Substitutions in a minibinder against ribosomal protein bS20

The target was the small ribosomal subunit protein bS20 from Clostridia.

Target sequence: MPNIKSAIKRVEVIERNNKQNRSTKSEINTFIKKFKAAVEAKNASEAEELYKKVSGLLDSAARENVIHANSAARKKAHFSKMLDDMKKSA

Starting binder sequence: GYRAVLTVRPDEVRLDVVDTDENGDRSQVAAVVDLRRGTTSLRDANGRILKTEAVSPAAVRRIRDAIEFGFPPDEILSLVLPPIMNVIRAYQQ

Structure prediction before any mutation:
């Protein structure tokens, strides 16, 4: 009989502690999706507007320790490059 | 005390938890999110699969995007916890 009961309870604690950050992370992910779609559609105006929104959300999340500051910086740099590359191909 | 380790690979996210009680007895489980198959499996200390549940294509895409864009482990954890809790609930029925 596998002894997993107490370890499962620990996963449940991890889940409970994580819940507060989910709505912020879900919003960031949603806007990243929208940004990627605008880049795929080569809609420069919409992609620029969405980049500014995603960048602001990443900065706010880093200030509140929802995400690590280094992660926010890497994501902003990556999405900036996607935007630049899309503009070059338009 | 307990120990939790999240391991992130391009096609797999794995959460390992070990808890040791005051008598020195160990409790251990792994949850493995397989992004190629779109499944989460719950496994014992020997790697035996105790339960498997499907993961929606939308959830798989969200996790893959986060890995591709270099999200840190705590953000990946937030994305994989819902399917992990789903397989745990299914196992407990």
């Amino acid at each position: 009989m596998p002894n997993i009961k107490s370890a499962i309870k620990r996963v449940e604690v991890i889940e409970r502690n994580n819940k507060q950050n989910r709505s912020t992370k879900s919003e960031i992910n949603t806007f990243i999706k929208k940004f990627k779609a605008a880049v795929e559609a080569k809609n420069a105006s919409e992609a620029e507007e969405l980049y500014k929104k995603v960048s602001g959300l990443l900065d706010s999340a880093a200030r509140e320790n929802v995400i690590h500051a280094n992660s926010a910086a890497r994501k902003k740099a990556h999405f900036s490059k996607m935007l630049d590359d899309m503009k070059k191909s338009a | 005390g307990y120990r939790a380790v999240l391991t992130v690979r391009p096609d797999e996210v794995r959460l390992d938890v070990v808890d040791t009680d005051e008598n020195g007895d160990r409790s251990q489980v792994a949850a493995v999110v397989d992004l190629r198959r779109g499944t989460t499996s719950l496994r014992d200390a020997n790697g035996r699969i105790l339960k498997t549940e499907a993961v929606s294509p939308a959830a798989v895409r969200r996790i893959r995007d986060a890995i591709e864009f270099g999200f840190p482990p705590d953000e990946i954890l937030s994305l994989v916890l819902p399917p992990i809790m789903n397989v745990i609930r299914a196992y407990q029925q």

Every structure described here was predicted, and the effect of each substitution was inferred from the modelled interface rather than measured.

Trial 1. L81R made computed binding go down sharply. L81, on the binder's second helix, had rested against I14, E15 and N18 of a target helix, and with arginine there the model could not place the binder reliably. Although E15 might seem a natural partner for arginine, the site probably needed a compact, nonpolar side chain to cover I14. The starting sequence remained the working design.

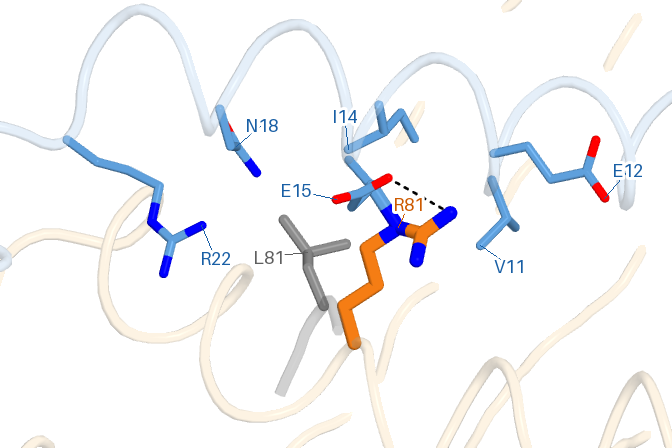
L81R among target residues V11, E12, I14, E15, N18 and R22, with the old side chain gray, the new one orange and the target's residues blue, as in all the close-ups. Here and below, any dashes link polar atoms that lie close in one sampled model; the discussion ignores those that don't recur across predictions.

Trial 2. With L42F and L81E together, the binder was predicted to bind far worse. L42, in the binder's fourth strand, had only grazed target I8, and the variant gave no dependable complex to inspect. Glutamate at 81 would put a negative charge beside the target's I14 and E15, a plausible liability, but its effect could not be separated from that of the bulkier residue at 42. Neither was kept.

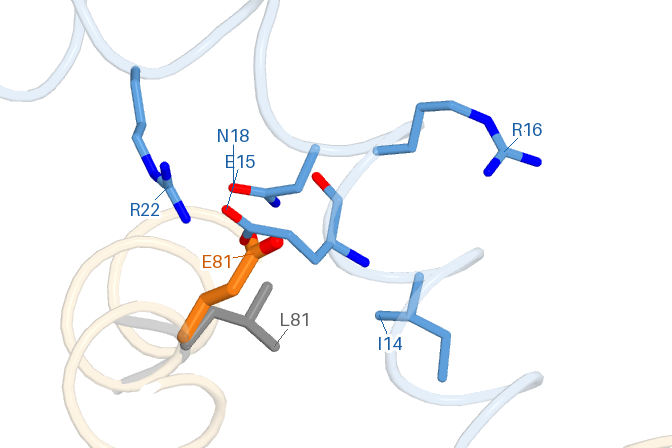
L81E, overlaid on the earlier design's pose, with target I14, E15, R16, N18 and R22.

Trial 3. R26Q left computed binding about where it was. This residue in the binder's third strand hydrogen-bonded to target N3 through backbone, and the bond survived the change, which probably explains why the side chain mattered little. Elsewhere, binder Y2 gained contact with target I14 while binder P82 lost touch with target R22. R26 stayed.

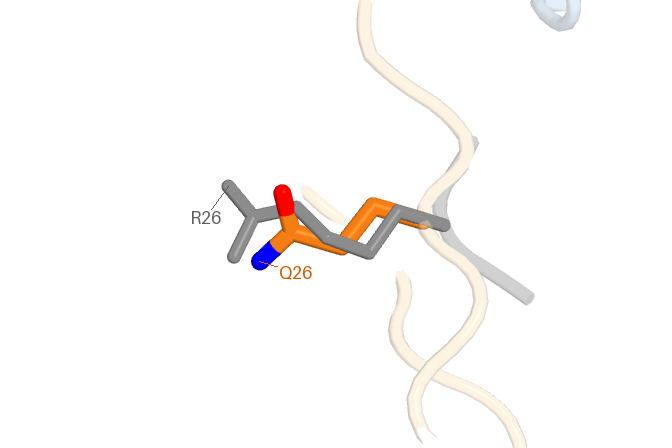
R26Q, with the old binder overlaid on the new pose and no target residue near enough to be drawn.

Trial 4. The pair F71P and L81A weakened the modelled interaction severely. F71, in a binder loop, had made no consistent contact with the target, and the variant could not be docked with any certainty. Alanine is nonpolar but probably too short to reach across target I14, E15 and N18 as leucine had. The proline may also have distorted the loop, so neither substitution could be blamed alone, and both were discarded.

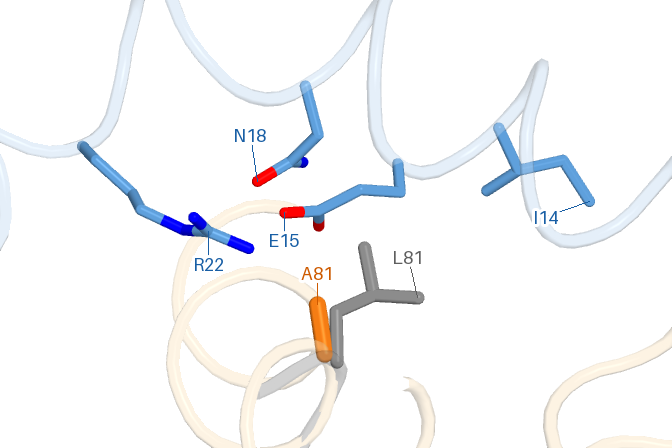
L81A, superimposed on the earlier design's pose, beside target I14, E15, N18 and R22.

Trial 5. A59I with P72D made the binder more likely to bind, by the model. Position 59, in the binder's first helix, had no persistent contact with the target as either alanine or isoleucine. In the loop after that helix, P72 had been similarly unengaged, but D72 formed a salt bridge with target R74. That charge pair was the likelier source of the gain, though an indirect contribution from I59 could not be excluded. Both substitutions entered the working design.

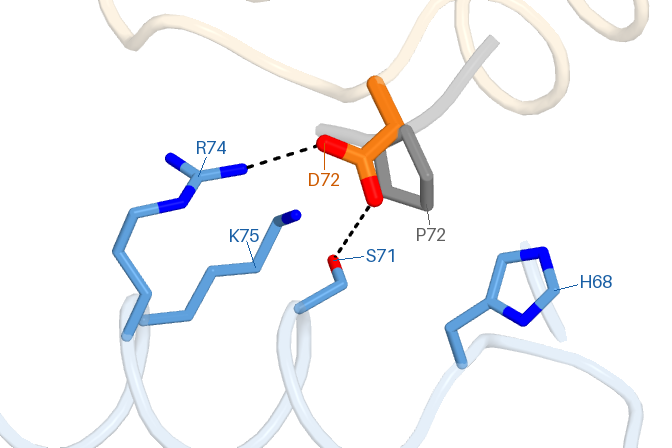
P72D with target residues H68, S71, R74 and K75.

Trial 6. D44E and L50A together had no appreciable effect on predicted binding. The longer acid at binder loop position 44 shifted from target P2 to I4, while alanine in the fifth strand gave up leucine's contacts with both. Meanwhile binder Y2 reached target I14, binder I88 met target I8, and binder Q92 hydrogen-bonded to target E12. Either these gains offset the loss or L50 had contributed little. The pair was not retained.

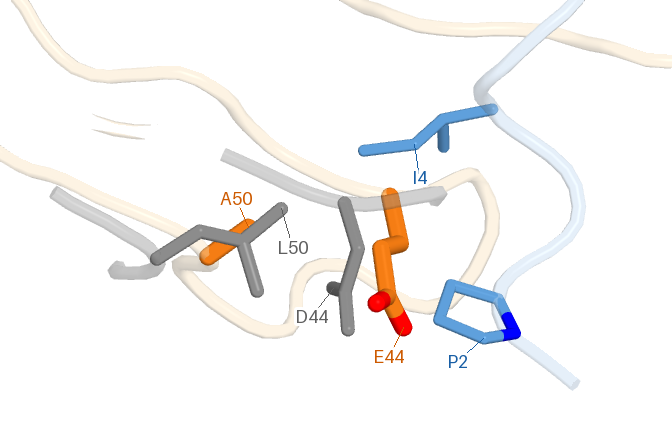
D44E and L50A beside target P2 and I4.

Trial 7. After R62M, the binder was about as likely to bind as before, by the model. R62, on the binder's first helix, had held its positive charge close to target K33. Methionine removed that apparent repulsion and lay against target N29, with a backbone hydrogen bond to it, and binder F69 picked up target K36. These contacts looked favorable and did not explain the lack of improvement. The working design kept R62.

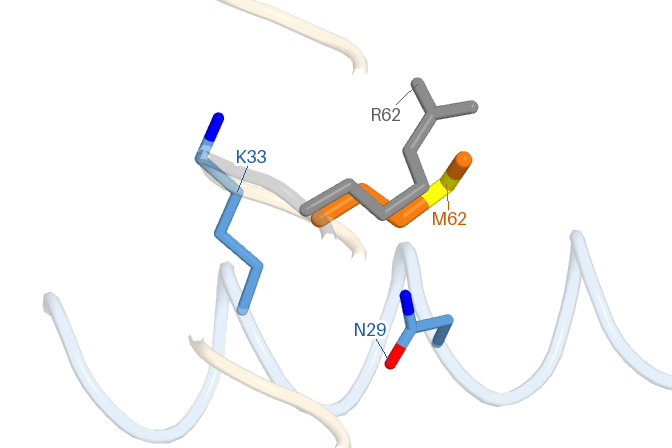
R62M near target N29 and K33.

Trial 8. V29I produced no real change in computed binding. Valine in the binder's third strand had leaned on target I4 and A7, and isoleucine did the same. This small nonpolar patch apparently had room for another methylene group but offered it no new partner, and valine was retained.

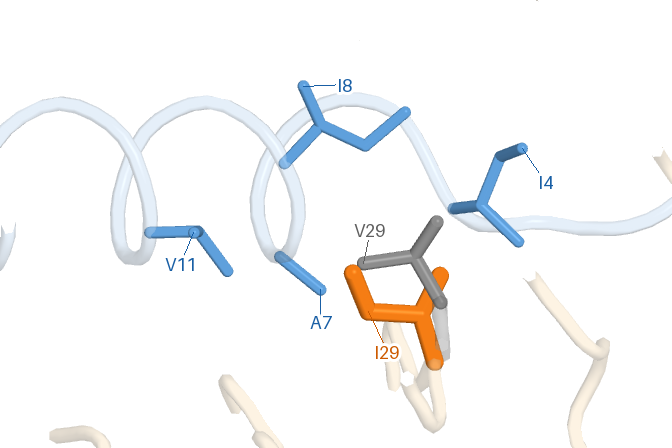
V29I with target I4, A7, I8 and V11.

Trial 9. With Q28W and D74I, the modelled interaction held steady. Binder residue 28 was hydrogen-bonded to target N3 from backbone to backbone, an arrangement that even tryptophan preserved. D74, in the binder's second helix, had only brushed target N18 and K25, and isoleucine lost that marginal contact, while binder V29 gained target I8. Neither new hydrophobic side chain found a target surface to cover, and neither was carried forward.

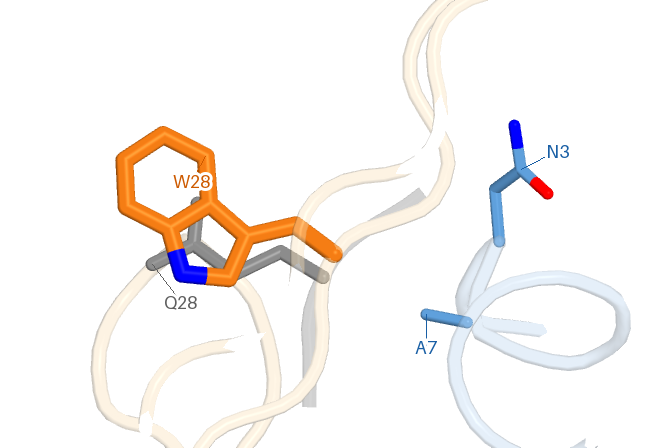
Q28W alongside target N3 and A7.

Trial 10. L15R was predicted to bind worse. L15, in the binder's second strand, had made only glancing contact with target V11, and arginine made equally faint contact with target I14. So small a change in contacts did not account for the decline. Possibly the charge was unwelcome beside those nonpolar residues, or the leucine had helped support the binder's own fold. L15 stayed.

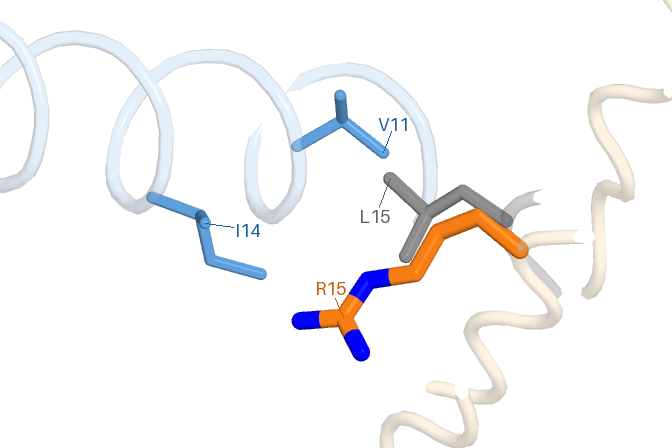
L15R near target V11 and I14.

Trial 11. S27E left predicted binding essentially unchanged. The serine, in the binder's third strand, had hydrogen-bonded to the backbone of target N3, S6 and A7. Glutamate bonded instead to the backbone of K5 and S6 and lay along N3, I4 and S6. However, binder R26 and Q28 lost their hydrogen bonds to target N3, and binder L50 lost target I4. The longer side chain seemed to trade one set of contacts for another, and it was not adopted.

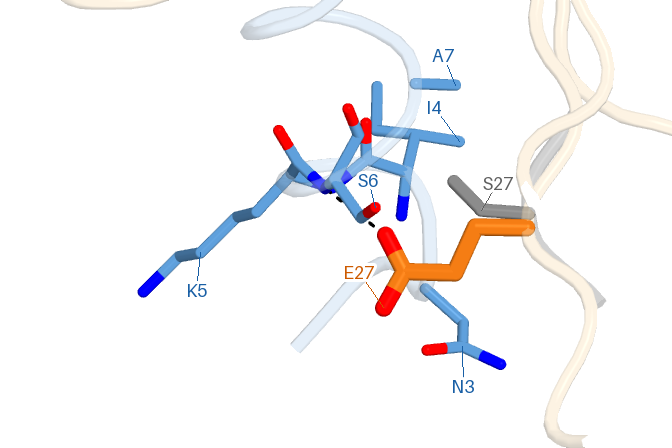
S27E against target residues N3, I4, K5, S6 and A7.

Trial 12. Computed binding was indifferent to D44S. Serine in this binder loop touched target P2 just as aspartate had, suggesting that the contact did not depend on a negative charge. The working design kept D44.

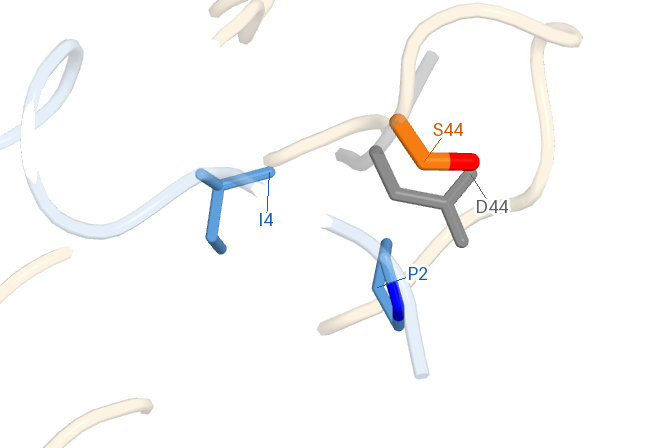
D44S next to target P2 and I4.

Trial 13. Y2F was predicted to bind about as well as the working design. Tyrosine in the binder's first strand had lain against target R10, and phenylalanine maintained that contact while also reaching target I14. The ring thus appeared sufficient without its hydroxyl, but the extra contact brought no evident benefit, and Y2 remained.

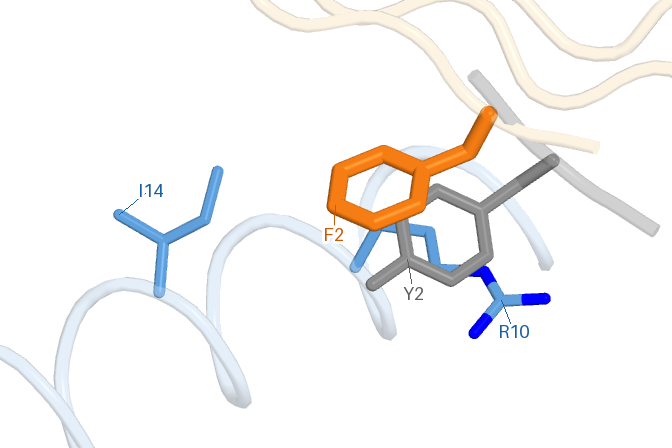
Y2F with target R10 and I14.

Trial 14. V17N combined with F69L made the modelled interaction neither stronger nor weaker. V17, in the binder's second strand, had covered target A7, R10 and V11. Asparagine kept A7, lost V11 and hydrogen-bonded to R10, while binder D19 lost its hydrogen bond to target S6 and its snug fit against S6 and R10. On the binder's first helix, leucine at 69 retained phenylalanine's contacts with target H78 and F79 but not K75. Binder D65 gained a salt bridge to target K36, and binder Y2 and L15 settled against target P2 and V11, respectively. Gains and losses may have cancelled, and neither substitution was kept.

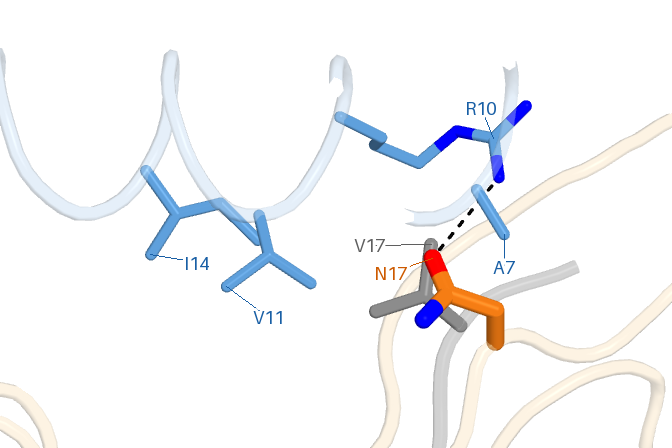
V17N among target A7, R10, V11 and I14.

Trial 15. L81H made computed binding go down. Histidine hydrogen-bonded to the backbone of target V11 and still touched E15, but lacked leucine's contacts with I14 and N18. Along the same binder helix, M85 lost target E15 and Y91 lost target I8. New contacts from binder Y2, L15 and D74, to target I14, V11 and N18 respectively, did not compensate. The polar ring probably seated the helix less well than leucine, which stayed in place.

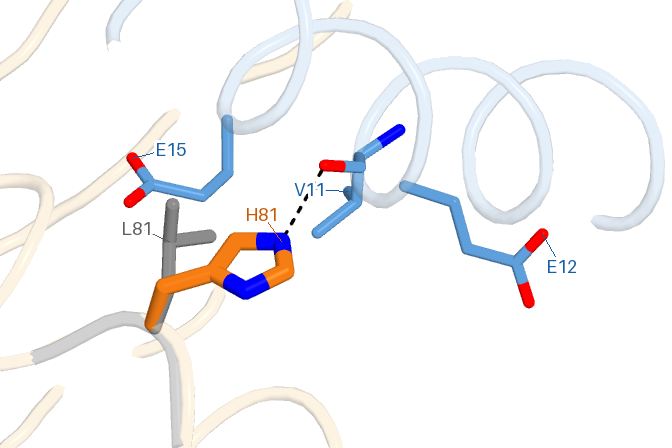
L81H, with the old binder overlaid on the new pose, near target V11, E12 and E15.

Trial 16. With E75L and L81P, the binder was far less likely to bind, by the model, and no trustworthy complex emerged. Binder E75 had formed a hydrogen bond to target S71 and a salt bridge to target K75, neither of which a leucine side chain can make. Proline at 81 removed the leucine that faced target I14, E15 and N18, and probably disturbed the second helix as well. Either change could have been damaging, and both were dropped.

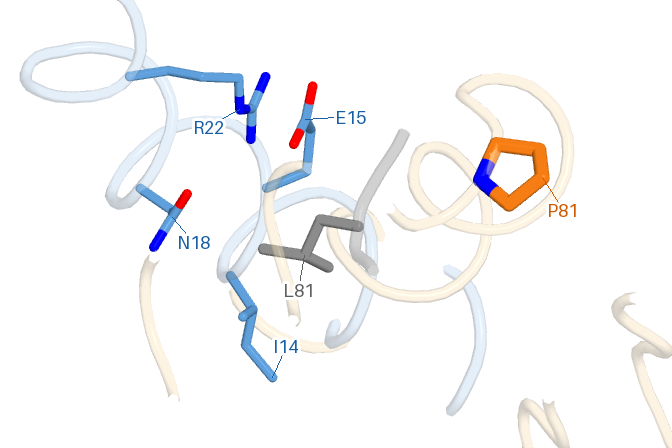
L81P, placed on the earlier design's pose, with target I14, E15, N18 and R22.

Trial 17. F69D strengthened the modelled interaction. Phenylalanine on the binder's first helix had nestled against target K75, H78 and F79. Aspartate gave up K75 but stayed against H78 and F79, adding a hydrogen bond to H78 and a salt bridge to target K36. Although the site had looked suited to an aromatic ring, its lysine and histidine offered polar partners that neither phenylalanine nor leucine could use in this way, which probably explains the gain. D69 joined the working design.

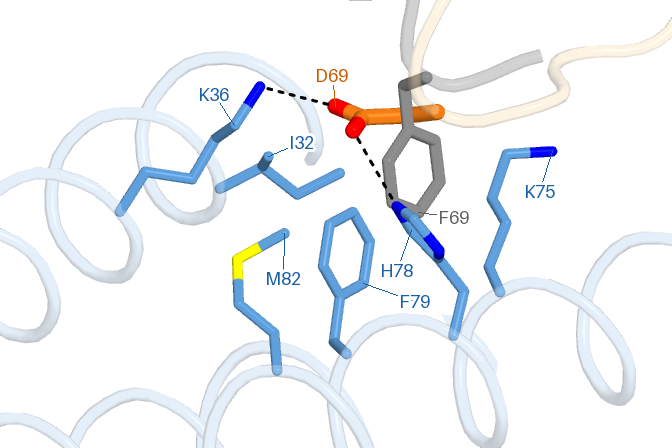
F69D surrounded by target I32, K36, K75, H78, F79 and M82.

Trial 18. R62E was predicted to bind better. In the working design that now carried D69, binder R62 had no lasting contact with the target, whereas glutamate lay against target K33. No salt bridge was seen, but replacing a positive charge with a negative one beside a lysine plausibly improved the electrostatics. That would also fit the absence of a gain with uncharged methionine in trial 7, although that variant still had F69. E62 was kept.

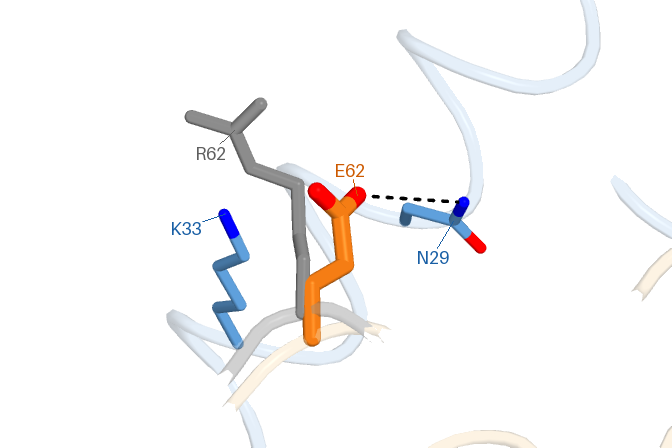
R62E beside target N29 and K33.

The best design overall carried A59I, R62E, F69D and P72D. It was predicted to bind far better than the starting design, and its interface was modelled with confidence.

Final binder sequence: GYRAVLTVRPDEVRLDVVDTDENGDRSQVAAVVDLRRGTTSLRDANGRILKTEAVSPAIVREIRDAIEDGFDPDEILSLVLPPIMNVIRAYQQ

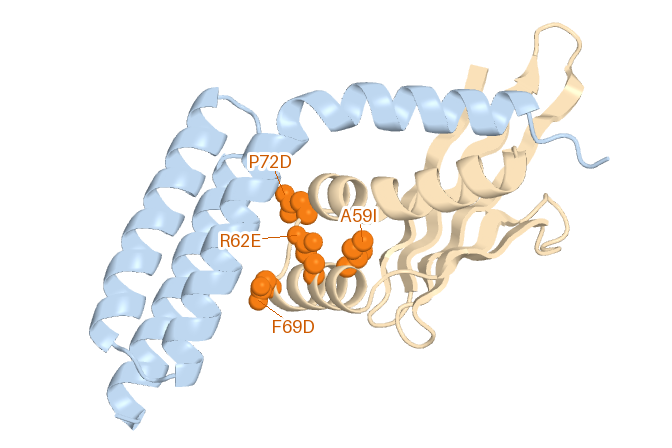
The whole final complex, with the target pale blue, the binder pale orange and the side chains that differ from the start as orange spheres.

For this target, the predictions favor a binder that combines a nonpolar grip on the N-terminal helix with acidic side chains facing the basic residues further along the chain. The grip came from binder L81 against target I14, E15 and N18, M85 against E12 and E15, I88 against V11, and Y91 against I4 and I8, with binder V17 and V29 closing in from the sheet. Leucine was the favored residue at 81: arginine and histidine each lowered predicted binding on their own, and glutamate, alanine and proline all appeared in pairs that lowered it greatly.

The favored acids were binder E62 beside target K33, D69 at K36 and H78, and D72 at R74, the last tested only together with A59I. They complemented the binder's original E75, paired with target K75, and D19, paired with target R10. Binder residues 26 to 28 held the target's N-terminal segment largely through hydrogen bonds involving backbone, and they tolerated different side chains without predicted benefit, as did positions 2, 29 and 44. The predictions argue against charged or polar residues at 81, arginine at 15, and leaving a positive charge at 62. They gave no reward for extra hydrophobic bulk at 2, 28 or 29, and favored instead short acidic side chains within reach of the target's lysines and arginines.